# Shaping an antibody Fv against a C-type lysozyme inhibitor domain

Target, a C-type lysozyme inhibitor domain-containing protein from Rhodobacterales: MRFVSSIAITVALASAASADVSFSLGFDTEDMTIRTIEYECDEGQPFVVHYFTSESDVLALVPVDEDHRVFVNVVSASGARYVSGRYEWWTKGENVTLTDTIKEESLLQCTPKNE

Starting antibody Fv: VH: EVQLLESGGGLVQPGGSLRLSCAASGFPIYQFQMMWVRQAPGKGLEWVSSIHMVGGSTFYADTVKGRFTISRDNSKNTLYLQMNSLRAEDTAVYYCARGLGITPEDSEYWGQGTLVTVSS VL: QSALTQPASVSGSPGQSITISCTGTSSDIGGTNDVSWYQQHPGKAPKLMIYDVSKRASGVSNRFSGSKSGNTASLTISGLQAEDEADYYCSSAIGDTGFVFGTGTKVTVL

Predicted structure:
């Protein structure tokens, strides 16, 4: 195969960001779905989350504070729950929350932006 | 268009086995939590089993644990319920359902159901 | 494990508001916001109306609203219409992976 569809995700902070952060993940995109959703939350500016789903890998790239973190999907009764260390990103239709599981407090309550 | 089409129901004697299928179209089933929910004639809804999108982890109601097995075949985009050691109380319409996804457009969706009758 | 308790029937006249209760325990309704309501017309599959206690599913009329207090969830149908005549079921998560449904309520429009 002369062309392999690989997704290299370079996260470049836009505009006047005080820190440039980039990293790359390589996946075989022939069995990977990528969805990008913008969110409005009860505080802060709108931001974008990237969701990566294959038969074996279910991840989300979520901005937390000034950092971008890779969240891993975990079992939940409903919706899609993603974790990264102490943080939990949980999506259920229009209800999306970011939670600090150590402090046991909700950090953000978000909804997907309608275009 | 999202569709879920159940099949494989029928009449079976107690102690018998049956495999239900749920053919999905319009979405890849590995992207959603998928479920079986049953309803005995004239009765309410009862959750039977779920399979999670990540790793295919499976979960069962106590009433079916050890007798029923949920599985999926992602290449055929099909969910299955293998039912063994069937009992009269397993008689029901069996619904296949897709749980809520990550956006409002990823709505919960239910198939039309397939009837399983366990009778001697 | 035990079904959530709902009244067997509730009735109302067109234009009225009715409320359906759904009572569980601290292990289900009292312990989670993963509480849903379903509408089922005869011979049809259930349709999700409300999720997460109070959020309306896509395309569901704002005449339907949900709430909970303690171990009891409630579905309110305002401006009752003939097409609202159906069976209604609540559901709740149990633990991280299981679900339980209510006993069901037949709504009659007089």

The site comprised strand residues such as Arg35, Ile37 and Lys92, together with loops around Glu55, Ala77 and Glu94. Binder residues carry H: or L: for the heavy or light chain, numbered sequentially along each; unprefixed residues are the target's. All structures and binding effects were computed, not measured, and may be mistaken.

## Round 1

H:L100Q replaced a CDR-H3 leucine that only grazed Gly79. The design came out behind the starting Fv in the prediction. No reliable pose emerged, so contacts could not explain why.

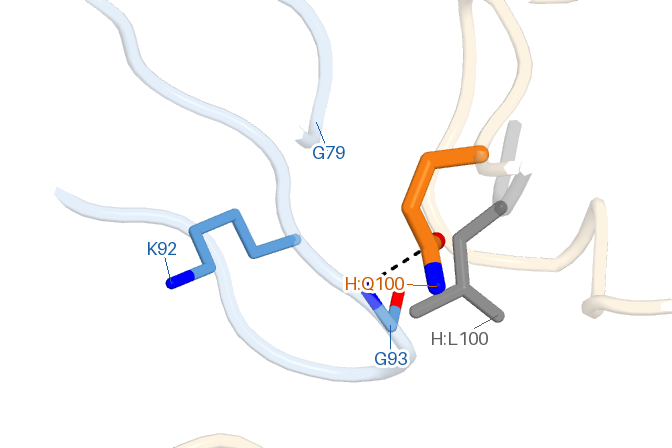
H:L100Q near Gly79, Lys92 and Gly93, with the old side chain gray, the new one orange and target residues blue. Each close-up shows one of several predicted models, with close polar atoms joined by dashes; a bond that most other predictions lack is treated as absent in the text.

## Round 2

H:V54A shortened a CDR-H2 valine resting on Val58 and Asn73. The change was predicted to be tolerated, but was not kept. Alanine settled against Ser56 and Asp57, while H:His52 exchanged a hydrogen bond to the Ser76 backbone for one to Asn73, suggesting offsetting adjustments.

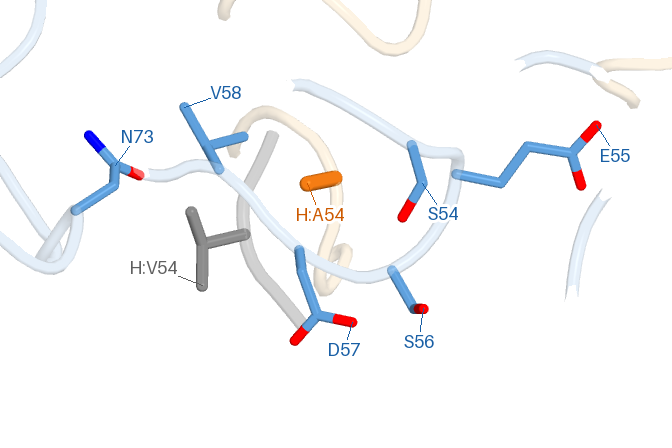
H:V54A beside Ser56, Asp57, Val58 and Asn73.

## Round 3

L:K55W put tryptophan in place of a CDR-L2 lysine lying against Asn95. Predicted affinity increased greatly, and this design became the current lead. Tryptophan covered both Glu94 and Asn95. Its broad, rigid ring probably buried more of this polar surface than the flexible lysine had.

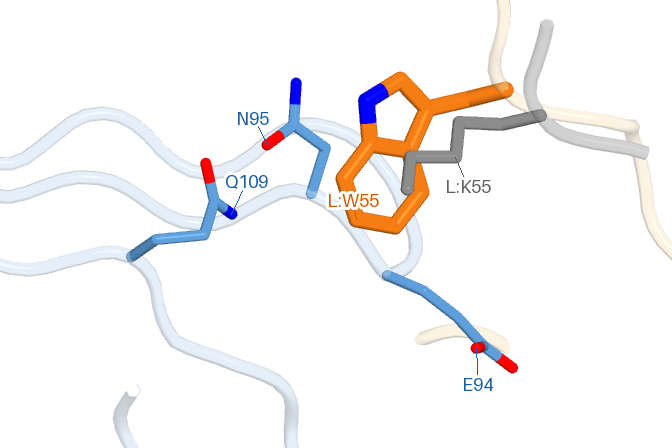
L:K55W with Glu94, Asn95 and Gln109.

## Round 4

H:Y30F, L:D34Q and L:D52Q came together. In CDR-H1, H:Tyr30 had hydrogen-bonded to the Asp31 backbone and lain across Thr53, Ser54 and Glu55. L:Asp34 had bonded to Ser78, and L:Asp52 to Asn95 and, through a salt bridge, Lys92.

The set was predicted to be damaging. L:Gln34 still held Ser78, but phenylalanine lacked the hydroxyl to bond with Asp31, and neutral L:Gln52 merely leaned on Lys92. Either loss could have mattered.

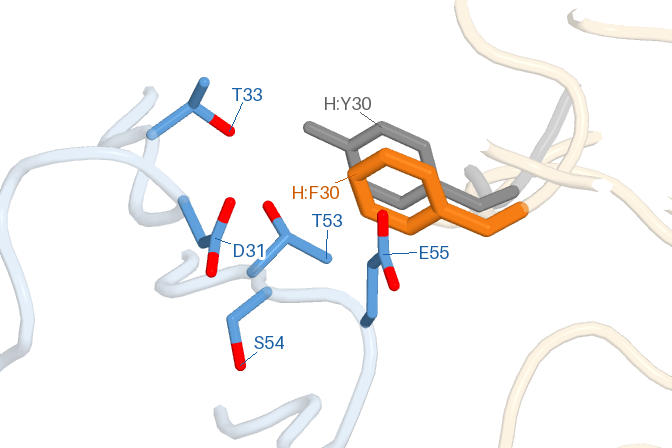
H:Y30F near Asp31, Thr53, Ser54 and Glu55.

## Round 5

H:S57D altered a CDR-H2 serine that brushed Val75, and H:G99L a CDR-H3 glycine without a lasting contact. Predicted affinity held level, and the current lead stayed. Aspartate rested on Val75 while leucine only skimmed Ala77 and Ser78, apparently adding little useful burial.

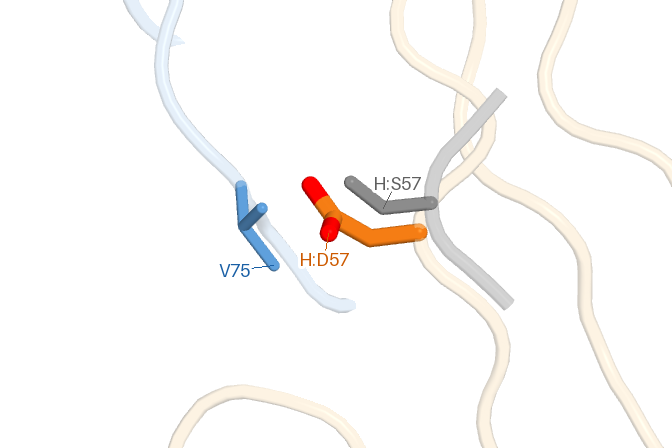
H:S57D next to Val75.

## Round 6

H:Y30A removed the ring spanning Thr53 to Glu55 and its bond to Asp31, while H:G55Y enlarged a CDR-H2 glycine just within reach of Glu55. The pair came out behind in the prediction. Alanine lost hold of the target, and the new tyrosine only grazed Ser56 and Asn73, probably poor compensation.

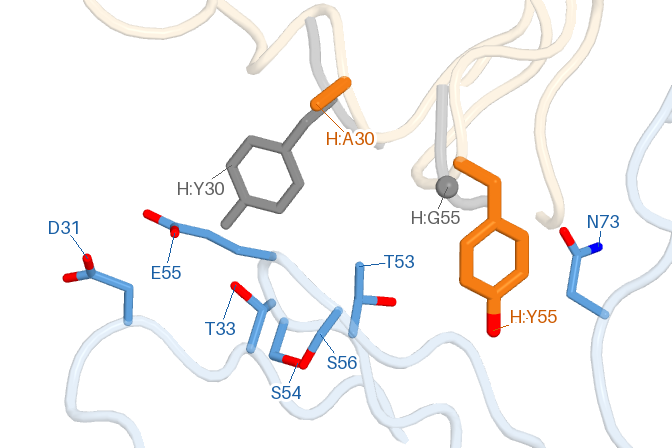
H:Y30A and H:G55Y with Asp31, Thr53, Glu55, Ser56 and Asn73.

## Round 7

H:V54A was tried again, now alongside L:Trp55, trimming the valine that touched Val58 and Asn73. Predicted affinity was essentially unchanged, and the current lead remained. Alanine contacted only Val58, so valine's extra methyl groups seemed dispensable.

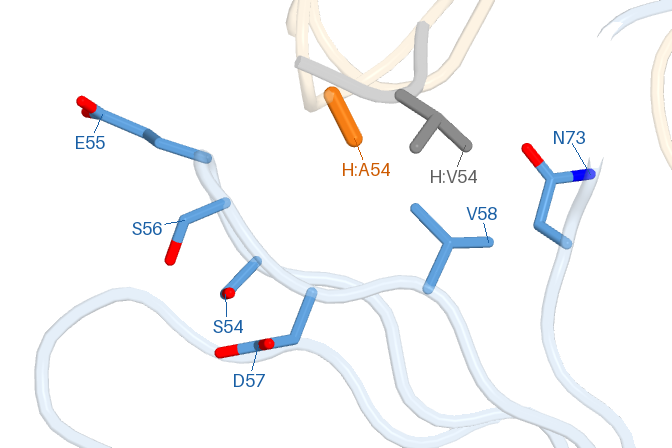
H:V54A near Val58 and Asn73.

## Round 8

H:T103W, H:E105Y and H:D106G remodelled CDR-H3. The threonine had hydrogen-bonded to Arg35 and touched Ile37, the glutamate had no stable partner, and the aspartate had formed a salt bridge with Arg35.

Predicted affinity decreased. Tryptophan lay against Glu94, Pro112 and Asn114, and tyrosine against Arg35, but both polar links to that arginine disappeared. Aromatic packing probably could not replace them.

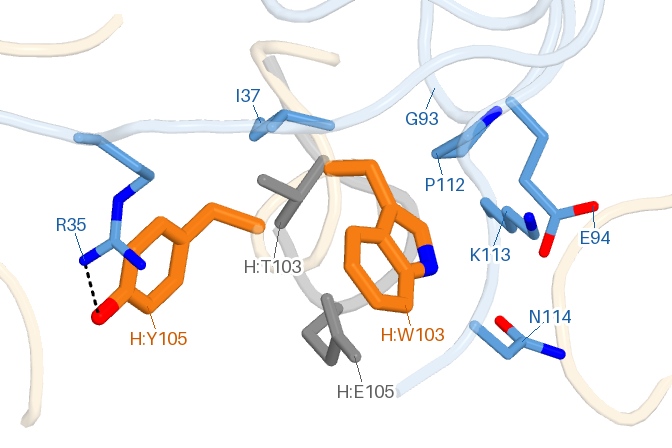
H:T103W and H:E105Y among Arg35, Ile37, Glu94, Pro112 and Asn114.

## Round 9

H:Y30D, H:S57R and L:F99L replaced, respectively, the tyrosine at Asp31 and Thr53 to Glu55, the serine near Val75, and a CDR-L3 phenylalanine on Ala77. The prediction placed this design behind the current lead. Arginine reached Val75, but H:Asp30 and L:Leu99 made no lasting contact. Two ring contacts were gone, and nearby Asp31 and Glu55 may also have repelled the aspartate.

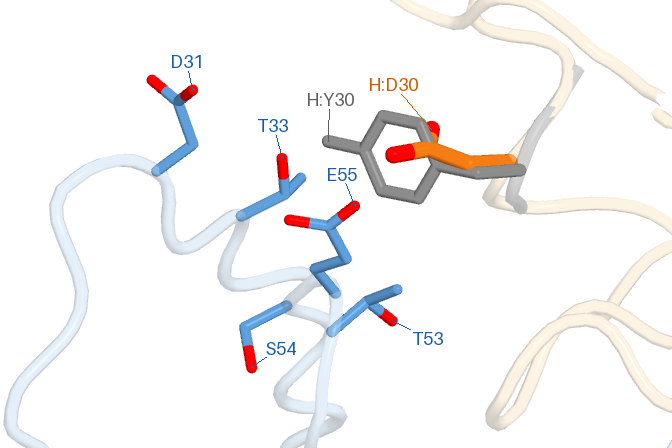
H:Y30D with Asp31, Thr53, Ser54 and Glu55.

## Round 10

H:L100Q returned, paired with L:F99H. The leucine had been skimming Gly79, Lys92 and Gly93, and the phenylalanine resting on Ala77. The combination was predicted to be advantageous and became the current lead.

Glutamine remained as loosely engaged as leucine, whereas histidine kept the Ala77 packing and added a hydrogen bond to its backbone. A ring able to do both was a plausible explanation, although histidine was not tested alone.

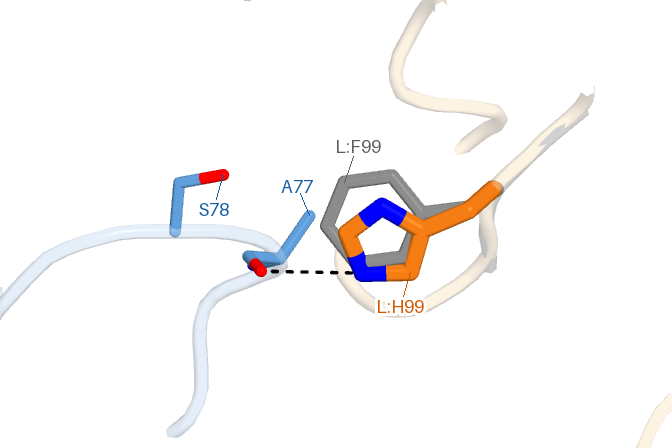
L:F99H beside Ala77 and Ser78.

## Round 11

H:Q31L changed a CDR-H1 glutamine that bonded to Thr33 and touched Thr53, while L:H99F reversed the substitution at Ala77. Predicted affinity fell, and both were discarded. Each new side chain preserved the packing but lost a hydrogen bond, suggesting that polarity helped at one or both positions.

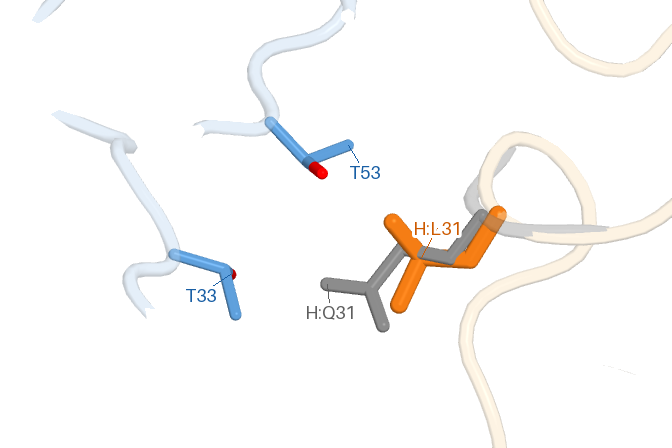
H:Q31L with Thr33 and Thr53.

## Round 12

H:V54A, H:G99L and H:E105F were combined. The valine had been touching Asn73 and Val74; neither the glycine nor the glutamate had a steady partner. This design came out ahead in the prediction and became the current lead.

Phenylalanine packed against Ile37, Pro112, Asn114 and Glu115, alanine met Ser56 and Asp57, and leucine grazed Ala77. H:Gln100 gained a bond to the Thr91 backbone, and H:His52 one to Asn73. The new ring contact was a likely contributor, but was not isolated. Unlike round 8, which also put a ring here, this round spared both partners of Arg35.

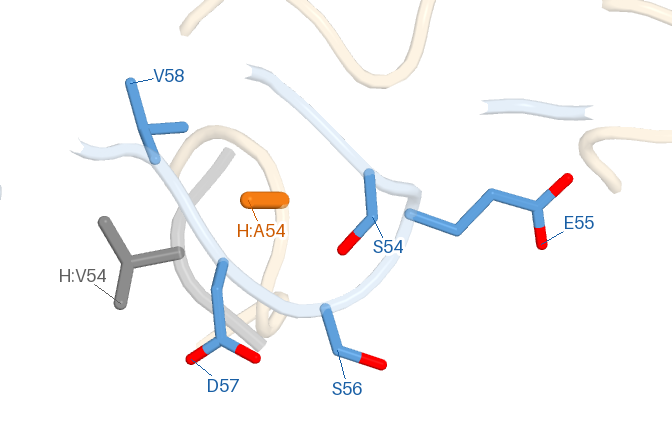
H:V54A near Ser56, Asp57 and Val58, with the old binder laid onto the new pose.

## Round 13

H:G55Y, H:G101S and L:A93M enlarged three small residues. H:Gly55 had shared a backbone hydrogen bond with Ser56, H:Gly101 had brushed Ala80, and L:Ala93 had brushed Ala77. The trio was predicted to be severely damaging.

Tyrosine packed on Ser56 without the backbone bond, serine bonded to Gly93 through its backbone, and methionine touched Ala77. Meanwhile H:His52 lost its bonds to Asn73 and Val74. Added bulk may have displaced the loops, though no single change could be blamed.

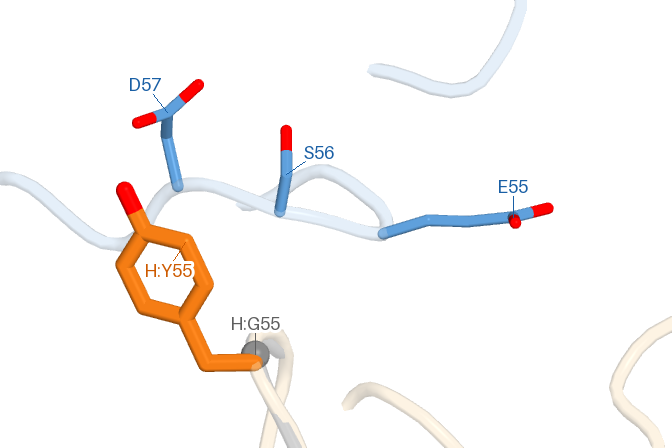
H:G55Y beside Glu55, Ser56 and Asp57.

## Round 14

H:H52V replaced the histidine that bonded to Asn73 and Val74 and lay on Val75. H:I102W replaced an isoleucine that packed against Thr53 and Val58 and bonded through its backbone to Tyr82.

Predicted affinity declined. Tryptophan kept the Tyr82 bond and spread over Thr33, Arg35, Tyr51 and Thr53, but valine retained only Val75. The missing histidine bonds, or crowding by the larger ring, may have outweighed the wider coverage.

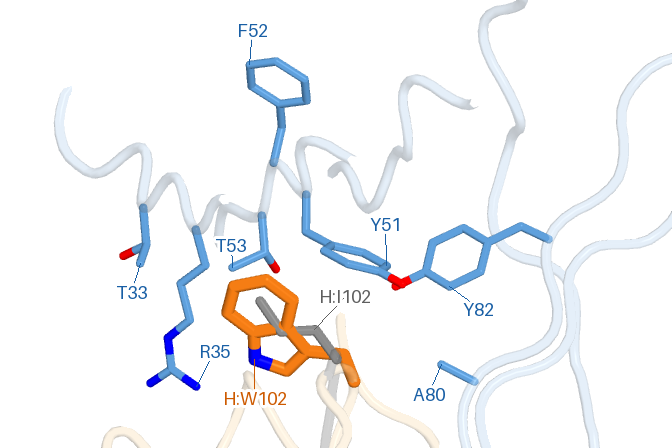
H:I102W among Thr33, Arg35, Tyr51, Thr53 and Tyr82.

## Round 15

H:G101E gave a charged side chain to the glycine near Ala80. It was predicted to be damaging. Glutamate made only glancing contacts, while neighboring H:Gln100 lost Gly79 and its bond to the Thr91 backbone. As in round 13, replacing this glycine appeared to unsettle the loop.

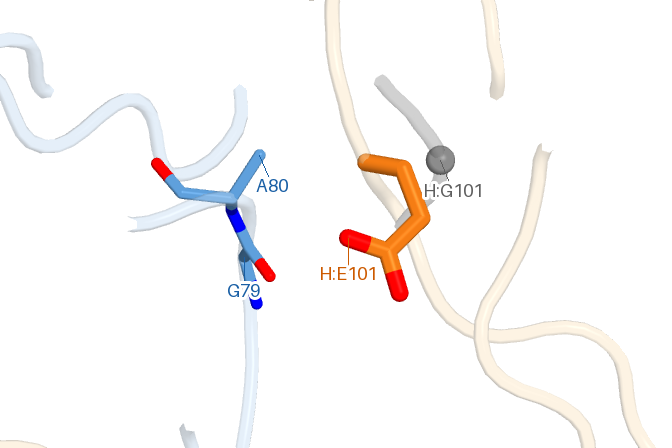
H:G101E near Gly79 and Ala80.

## Round 16

H:F59Y added a hydroxyl to a ring on Val75, and L:D34P replaced the CDR-L1 aspartate linked to Ser78 and Lys92. The pair was tolerated in the prediction but not adopted. Tyrosine stayed on Val75, proline packed against Ser78 and Trp90, and L:Asp96 gained a salt bridge with Arg81, perhaps balancing the lost polar links.

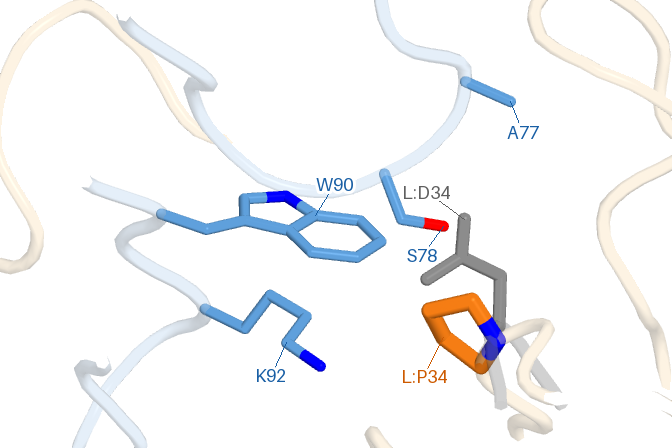
L:D34P with Ser78, Trp90 and Lys92.

## What the predictions favor at this site

The best design came from round 12 and carried H:V54A, H:G99L, H:L100Q, H:E105F, L:K55W and L:F99H. It had a confidently modelled interface and far higher predicted affinity than the starting Fv.

Final sequence: VH: EVQLLESGGGLVQPGGSLRLSCAASGFPIYQFQMMWVRQAPGKGLEWVSSIHMAGGSTFYADTVKGRFTISRDNSKNTLYLQMNSLRAEDTAVYYCARLQGITPFDSEYWGQGTLVTVSS VL: QSALTQPASVSGSPGQSITISCTGTSSDIGGTNDVSWYQQHPGKAPKLMIYDVSWRASGVSNRFSGSKSGNTASLTISGLQAEDEADYYCSSAIGDTGHVFGTGTKVTVL

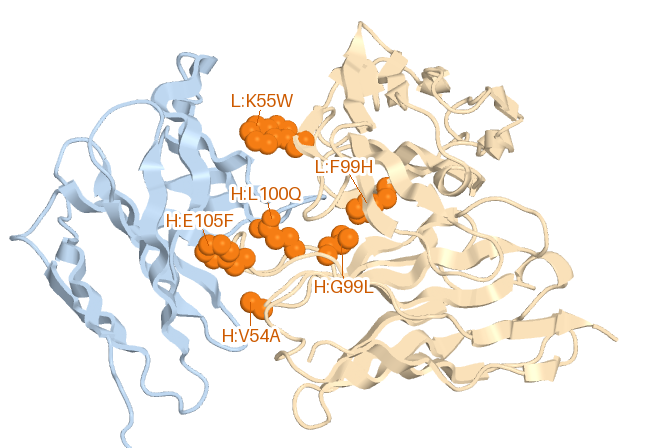
The final complex, with the target pale blue, the binder pale orange and the side chains that differ from the start as orange spheres.

The predictions most clearly favored tryptophan at L:55, covering Glu94 and Asn95. Evidence from combined changes also supported phenylalanine at H:105 against Ile37 and Pro112, tyrosine at H:30 between Asp31 and Glu55, and histidine at L:99 on Ala77, although its hydrogen bond did not persist in the final model.

Around these rings, the favored designs kept polar partners: H:Thr103 and H:Asp106 for Arg35, L:Asp52 for Lys92 and Asn95, and H:His52 for Asn73 and Val74. H:Gln100 bonded to Thr91 and Gly93 in the final model, but had been unfavorable alone in the starting Fv. H:54 accepted alanine or valine, and H:57, H:59 and L:34 showed some latitude.

The predictions argued against trading the Arg35 or L:Asp52 polar links for packing alone, removing the H:30 ring, or enlarging H:Gly101 and, less certainly, H:Gly55. Added bulk was favored where it covered target surface and left the surrounding hydrogen bonds intact.